# Editing a minibinder against an OmpR/PhoB-type domain

The target is an OmpR/PhoB-type domain-containing protein from the Patescibacteria group.

Target sequence: MTGSRTQLHFEENQIFLADLGIDFYFTKGEKQVLKLLITQKPMLTTRTQIAEALWNHTNEDYTDWALDQAIKRLRSKLVRLGLTANYIKTAKGKGYYVAC

Starting minibinder: MSSRDRRLRREIRQIHRDLLSGMSPEARRRNPDRIIRFIVAAVRALQNTEGDPETILRRLREDGRELREAIAEVEEKIRRRRRQ

The predicted pose of the binder on its target:
């Protein structure tokens, strides 16, 4: 294990913390959002891409507030795993990203 | 990464897989905190330069057994409520 603390990584179709599969901890939408962020790091994932990952299959309307709440919840879950509060970083007005 | 690290990593993954395979999806959903605590402990063991791998694995196996027992108690309570 390298890096400062812990790292999430995506291998095949699964999310790992270190070498432990943790898919069970996340909802389907949360897993899709994390896969986008991790696969695209350090590139931006737009707010539209995140909303589509969370709600496109449900045909539900969504608001910017609902998106912000979903990111807030996801951040809280990551902190419980021992990651920093800003592991998912905000690019104001554009979207979110994970740094290298 | 050394061959010892690869073996330790493989064993920890196996312990984790065994724990998850022994749980229903409902039990996993009801006990995320306990499962997450085990995962965090396993990650910290991998990150820290501690004693020998056998000591690390023994401790994780003991923690895993305790977690499995705690989840089994929750599953028993669920079965009792469904029969009442």
């Amino acid at each position: 294990m390298t890096g400062s603390r812990t790292q999430l990584h995506f291998e095949e179709n699964q999310i790992f913390l270190a070498d432990l599969g943790i898919d069970f901890y996340f909802t389907k939408g949360e897993k899709q959002v994390l896969k986008l962020l991790i696969t695209q790091k350090p590139m931006l994932t737009t707010r539209t891409q995140i909303a589509e990952a969370l709600w496109n299959h449900t045909n539900e309307d969504y608001t910017d507030w609902a998106l912000d709440q979903a990111i807030k919840r996801l951040r809280s879950k990551l902190v419980r795993l021992g990651l920093t509060a800003n592991y998912i970083k905000t690019a104001k007005g554009k979207g979110y990203y994970v740094a290298c | 990464m050394s061959s010892r690290d690869r073996r330790l990593r493989r064993e920890i993954r196996q312990i984790h897989r065994d724990l998850l395979s022994g749980m229903s999806p409902e039990a996993r959903r009801r006990n995320p905190d306990r499962i997450i605590r085990f995962i965090v402990a396993a990650v910290r063991a991998l990150q820290n330069t501690e004693g020998d791998p056998e000591t690390i694995l023994r401790r994780l196996r003991e923690d895993g057994r305790e977690l499995r027992e705690a989840i089994a108690e929750v599953e028993e309570k669920i079965r009792r409520r469904r029969r009442q």

All structures and outcomes here come from comparing predicted complexes, so they are computed rather than measured.

## I39Q+V43A

With I39Q+V43A, the mutant ranks lower than the starting design. On the binder's second helix, Ile39 lies against the target's Ile22 and Phe24, and Val43 against its Leu17 and Ala18. The mutant has no reliable placement, perhaps because a polar amide and a shorter side chain cover this hydrophobic surface poorly.

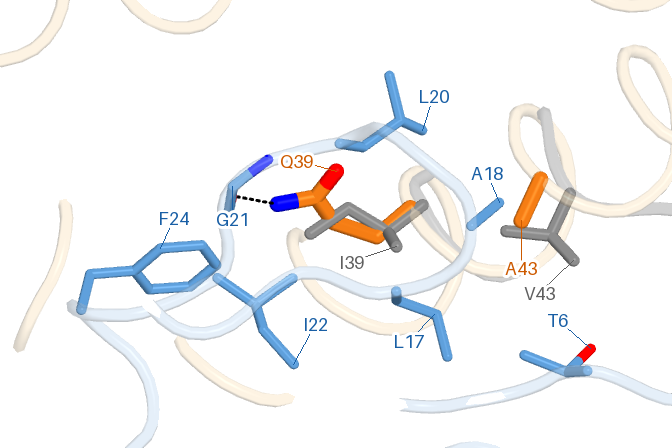
I39Q+V43A near target Leu17, Ala18, Ile22 and Phe24, with old side chains gray, new ones orange and target residues blue. Dashes in these pictures mark polar contacts in a single prediction; some don't hold up in repeat predictions, and the text doesn't count them.

## R28M+D33W

R28M+D33W is predicted to be neutral. In helix 2, Met28 rests on the target's Phe24, which Arg28 only grazed. Trp33 gives up Asp33's salt bridge to target Arg80 and leans on that residue and Tyr25 instead. The added packing may offset the lost charge pair. Neither edit is kept.

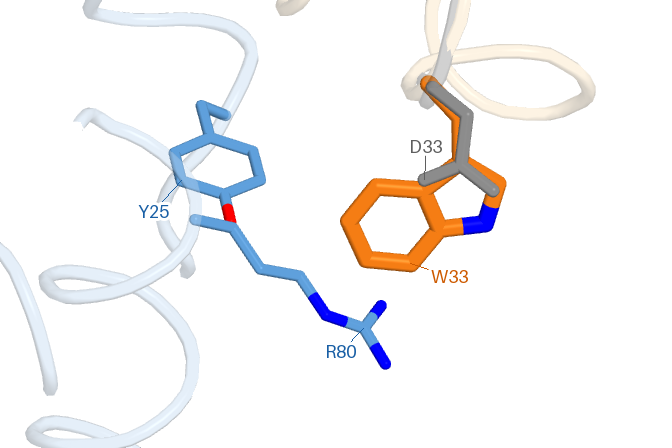
D33W beside target Tyr25 and Arg80.

## D33L

The modelled interface improves with D33L, which becomes the incumbent. Leucine replaces the salt bridge to target Arg80 with nonpolar contact. Arginine has a hydrocarbon stem that a leucine can cover, and this may be worth more than an exposed charge pair. Leucine also favors helices more than aspartate does.

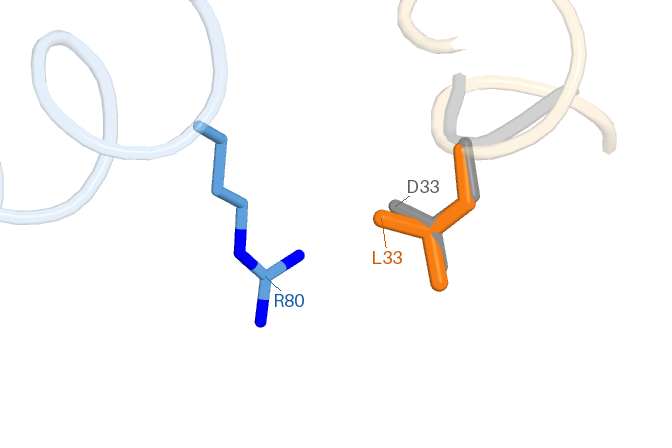
D33L beside target Arg80.

## L33M+I35Q+I36G

The mutant L33M+I35Q+I36G ranks below the incumbent. Met33 still meets target Arg80, but Gln35 trades target Phe24 for Tyr25, and Gly36 hardly reaches the Tyr25 and Leu81 that Ile36 covered. In helix 1, the binder's His16 loses its hydrogen bond to target Gly21. Removing hydrophobic side chains and putting glycine in a helix are both plausible costs.

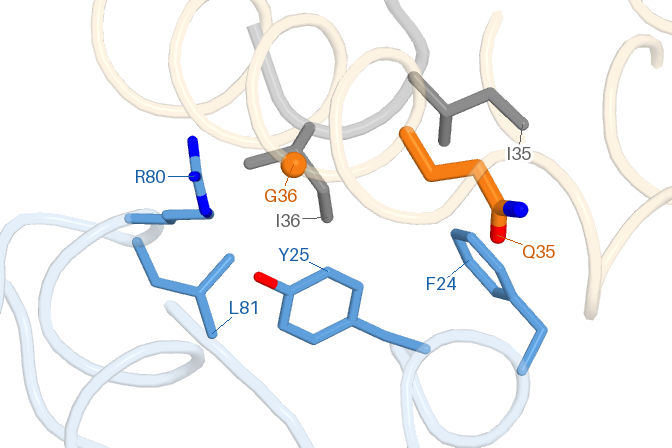
I35Q and I36G near target Phe24, Tyr25, Arg80 and Leu81.

## R28T+L33D+V43K

R28T+L33D+V43K is predicted to be deleterious. Thr28 keeps contact with target Phe24, Asp33 restores the salt bridge to Arg80, and Lys43 meets Leu17 and Ala18 as valine did. Undoing D33L probably explains some of the decline, and lysine's charge may sit poorly beside nonpolar residues.

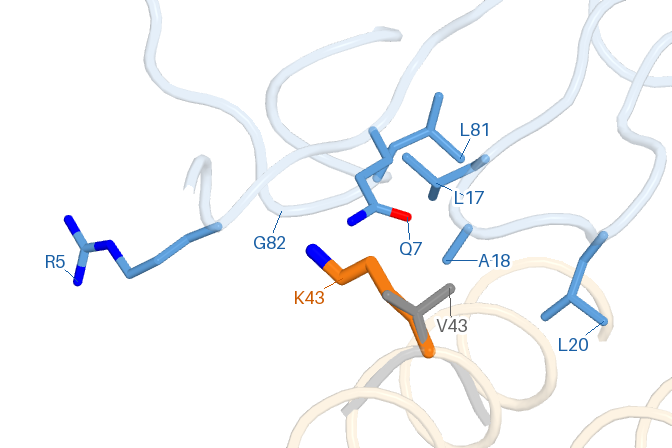
V43K near target Leu17 and Ala18.

## L46N+Q47E

The modelled interface deteriorates sharply with L46N+Q47E. Further along helix 2, the incumbent's Leu46 and Gln47 only brush the target's Ala18 and Ser4, respectively, yet the mutant cannot be placed with any certainty. Such light contacts do not explain so large a loss.

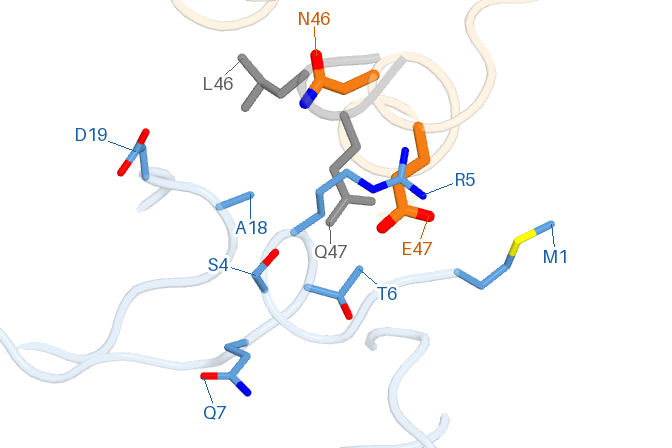
L46N+Q47E near target Ser4, Arg5, Thr6 and Ala18.

## L33D+V43Y

L33D+V43Y ranks far lower. Leu33 had covered target Arg80, and Val43 its Leu17 and Ala18; the mutant has no dependable binding mode. Aspartate at 33 was compatible with a defined complex earlier, which suggests that tyrosine is too bulky for position 43, though it is not tested alone.

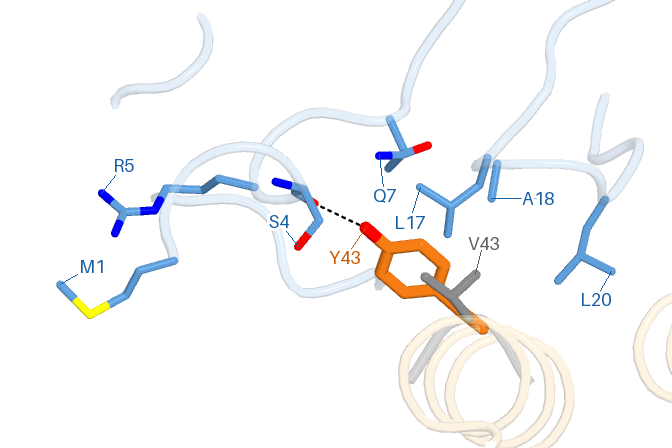
V43Y near target Leu17, Ala18 and Leu20.

## E69A

E69A is predicted to be strongly deleterious. Glu69, in the binder's third helix, has no consistent contact with the target, but without it the prediction settles on no trustworthy complex. The contacts offer no explanation; an effect on the binder's own fold is possible.

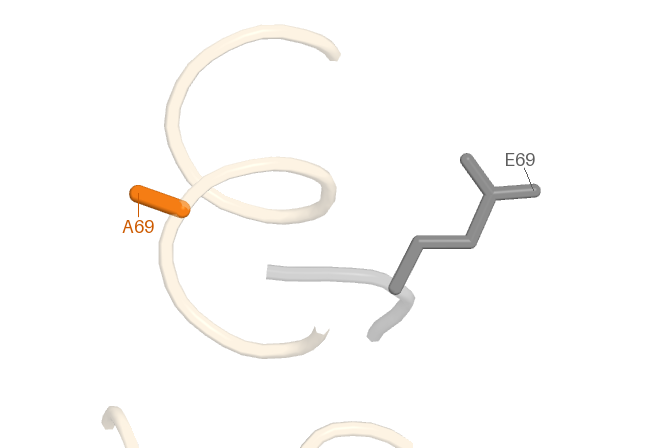
E69A laid onto the incumbent's pose, with no target residue close enough to draw.

## L20K

With L20K, the modelled interface deteriorates greatly. The binder's Leu20, in helix 1, sits against target Phe24, and lysine there leaves the complex poorly defined. A charged, flexible side chain is probably a poor substitute for leucine beside this aromatic ring.

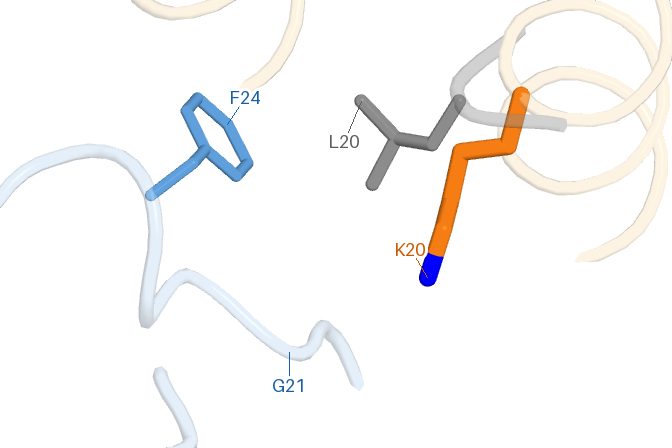
L20K near target Gly21 and Phe24.

## I36V+R37D+R83G

I36V+R37D+R83G ranks higher and becomes the incumbent. Ile36 met the target's Tyr25 and Leu81, whereas Val36 meets Phe24, Tyr25 and Arg80. Arg37 had no lasting partner, but Asp37 forms a salt bridge with target Arg80. Position 83, in the binder's tail, stays off the interface, and binder Leu20 loses touch with Phe24.

The charge reversal is an appealing explanation, since Arg80 now has both an acidic partner and nonpolar cover from Leu33. The three edits arrive together, however, so none can take the credit.

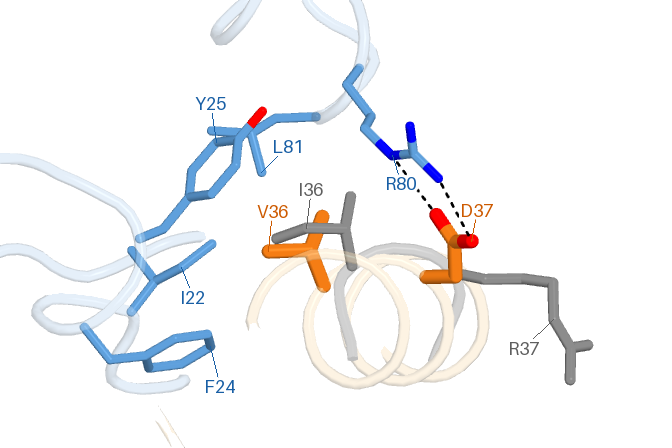
I36V and R37D near target Phe24, Tyr25, Arg80 and Leu81.

## H16Y+P32A

H16Y+P32A is predicted to be beneficial, and both edits are carried forward. Tyr16 keeps histidine's contact with target Leu20 and its hydrogen bond to the Gly21 backbone, and now also lies against Gly21. Ala32 touches target Phe24 as proline did. Contacts shift nearby: binder Arg29 gains Phe24, while Val36 and Ile39 lose it. The larger ring may cover the target's loop better, and alanine may steady helix 2.

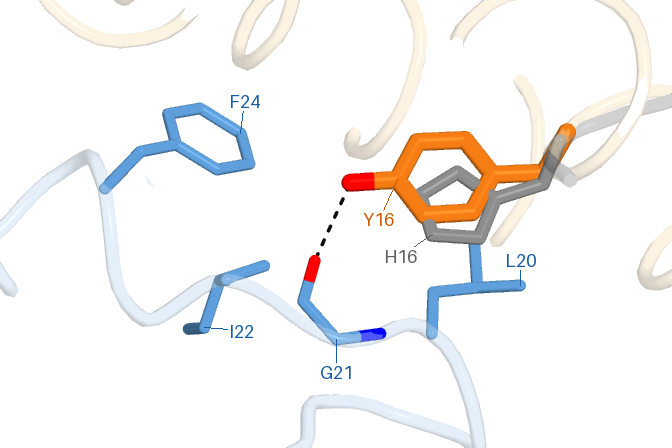
H16Y near target Leu20, Gly21, Ile22 and Phe24.

## I39A+V40A+A42L

The modelled interface improves with I39A+V40A+A42L, giving a new incumbent. Ala39 largely withdraws from the target's Leu20 and Ile22, Ala40 retains valine's contact with Leu81, and Leu42 settles against target Leu20, which Ala42 scarcely reached. Binder Val36 gains Ile22 and Phe24 while losing Arg80, Leu33 gains Tyr25, and Gln47 loses a hydrogen bond to target Thr6. Redistributing the bulk may let helix 2 seat more snugly.

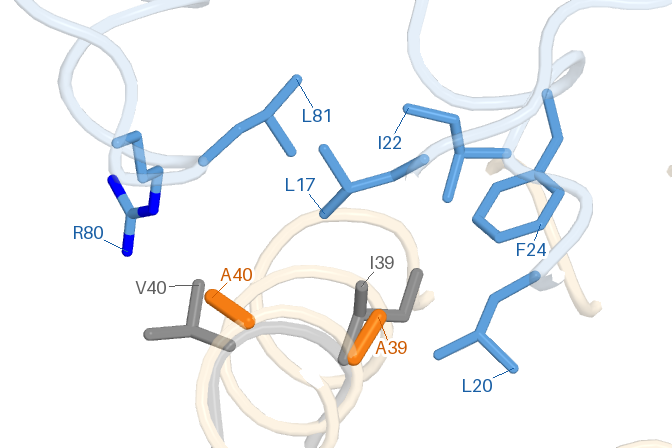
I39A and V40A near target Leu17, Leu20, Ile22 and Leu81.

## R9N+I35L+L46N

R9N+I35L+L46N ranks about level with the incumbent and is not kept. In helix 1, Asn9 replaces a salt bridge to target Asp19 with a hydrogen bond, and binder Ile12 loses target Leu20. Leu35 preserves the contact with Phe24, while position 46 has no regular partner either way. Tolerance of L46N here casts suspicion on Q47E in the earlier pair, although the background has since changed.

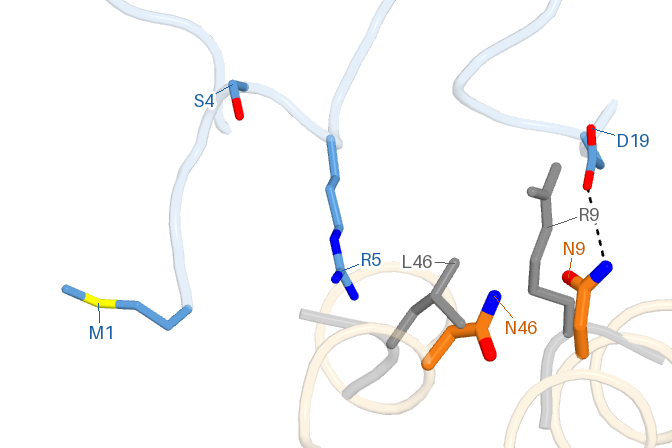
R9N and L46N near target Ser4, Arg5 and Asp19.

## Y16E+R29D

The mutant Y16E+R29D ranks far below the incumbent. Tyr16 had covered the target's Leu20 and Gly21, and Arg29 its Phe24; with acids in their place, no convincing complex emerges. Both edits remove packing surface and add negative charge, and Glu16 might be repelled by target Asp19.

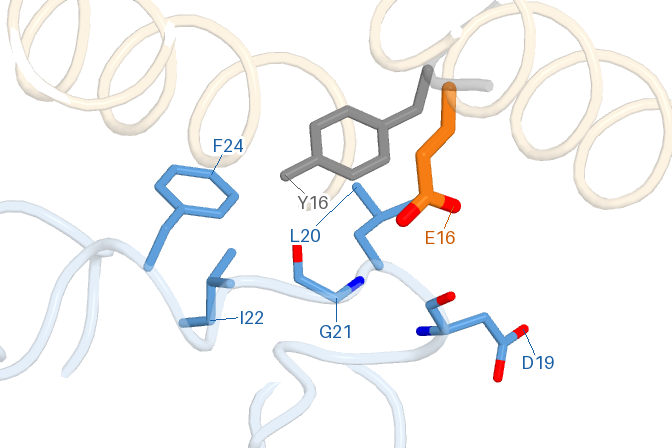
Y16E laid onto the incumbent's pose, near target Asp19, Leu20, Gly21 and Phe24.

## V36L

V36L is predicted to be highly deleterious. Val36 nestles among the target's Ile22, Phe24, Tyr25 and Leu81. Leucine keeps the others but loses Phe24, and binder Ile12 parts from target Leu20. Since both side chains are hydrophobic, shape is the likely cause: leucine branches farther from the backbone and may displace the helix.

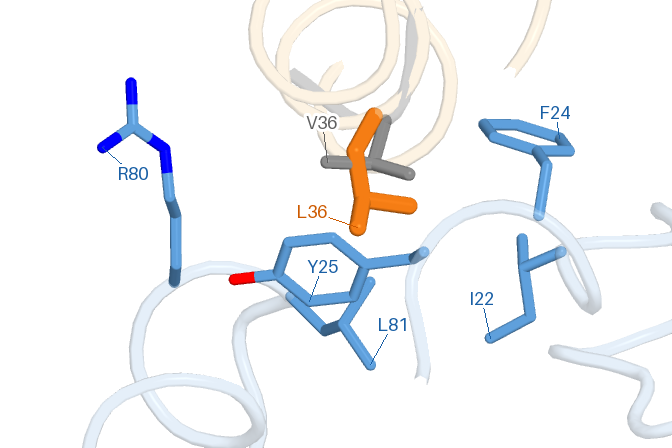
V36L among target Ile22, Phe24, Tyr25 and Leu81.

## R9V+A32F

With R9V+A32F, the modelled interface deteriorates markedly. Val9 offers nothing in place of the salt bridge to target Asp19. Phe32 meets the same Phe24 and Tyr25 as alanine, but binder Leu33 loses Tyr25, Val36 loses Ile22 and Ile12 loses target Leu20. The ring may wedge the surfaces apart, though its effect cannot be separated from that of R9V.

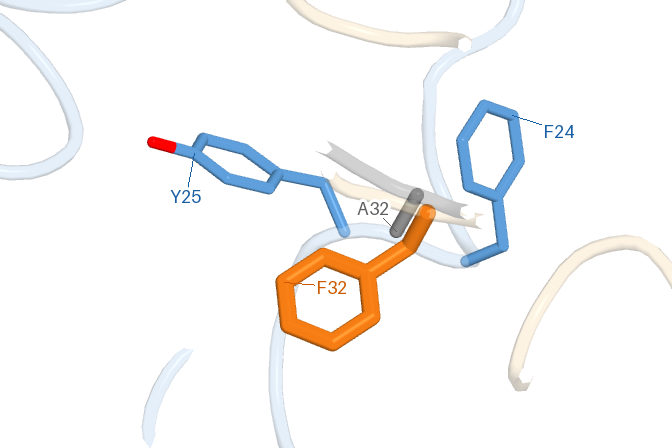
A32F beside target Phe24 and Tyr25.

## R13K+V36Y+A40Y

R13K+V36Y+A40Y ranks much lower. Lys13 loses arginine's packing and salt bridge with target Asp19 and only skims Leu20. Tyr36 hydrogen-bonds to the backbone of target Arg80 and Leu81 but abandons Ile22 and Phe24, while Tyr40 extends from Leu81 to Gly82. The new contacts apparently fail to make up for those lost, and the paired rings may be too large for this surface.

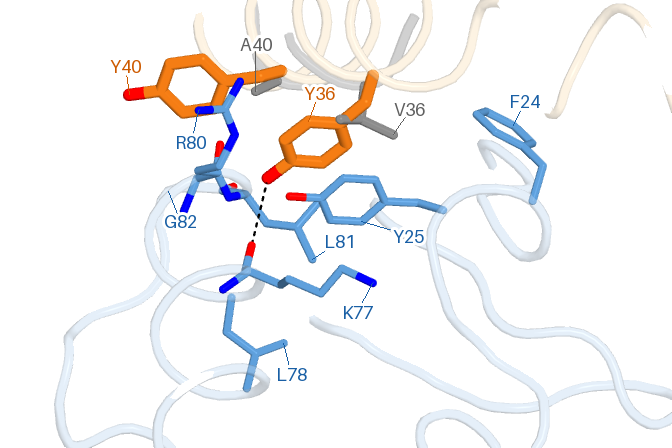
V36Y and A40Y near target Phe24, Tyr25, Arg80, Leu81 and Gly82.

## V36I

V36I is predicted to be neutral, so Val36 stays. Isoleucine retains the target's Ile22, Phe24, Tyr25 and Leu81, and binder Gln47 regains its hydrogen bond to Thr6. Unlike leucine, isoleucine shares valine's branching at the beta carbon, which seems to be what this site prefers. The result also hints that I36V contributed little to the earlier gain.

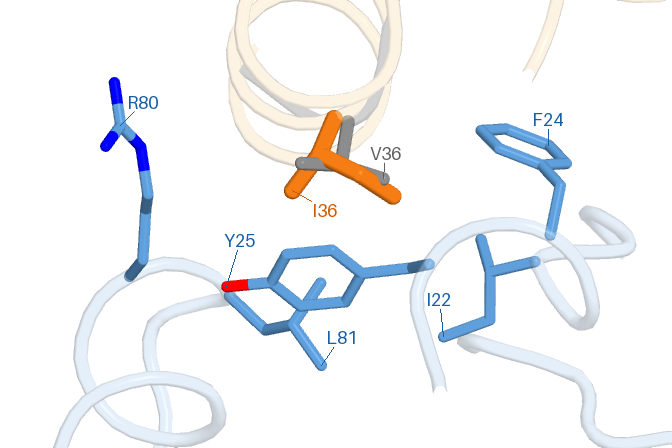
V36I among target Ile22, Phe24, Tyr25 and Leu81.

## The final design

The best design carries H16Y+P32A+D33L+I36V+R37D+I39A+V40A+A42L+R83G. It ranks far above the start, and its interface is predicted with confidence.

Final sequence: MSSRDRRLRREIRQIYRDLLSGMSPEARRRNALRIVDFAAALVRALQNTEGDPETILRRLREDGRELREAIAEVEEKIRRRRGQ

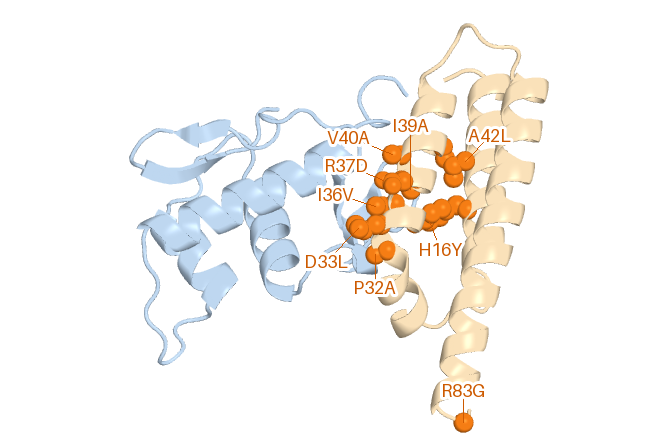
The final complex, with the target pale blue, the binder pale orange and side chains that differ from the start as orange spheres.

## What the target wants

The predictions favor a closely fitted nonpolar face on helix 2, covering the target's Ile22, Phe24, Tyr25 and Leu81. Binder position 36 is its center and suits valine or isoleucine. Around it, the best design has alanine at 32, 39 and 40, leucine at 33, and aliphatic side chains at 35, 42 and 43, the last two reaching target Leu20 and Leu17. The stems of binder Arg28 and Arg29 can add cover for Phe24.

Charge pairs flank this face: binder Asp37 with target Arg80, and binder Arg9 and Arg13 with target Asp19. On helix 1, Ile12 and Tyr16 cover target Leu20, and Tyr16 also hydrogen-bonds to the Gly21 backbone.

The predictions argue against leucine at binder position 36, lysine at 20, aspartate at 33 and alanine at 69, even though that last position lies off the interface. Less certainly, because these edits come in combinations, they disfavor aromatic rings at 32, 36, 40 and 43, glycine at 36, and acids at 16, 29 and 47.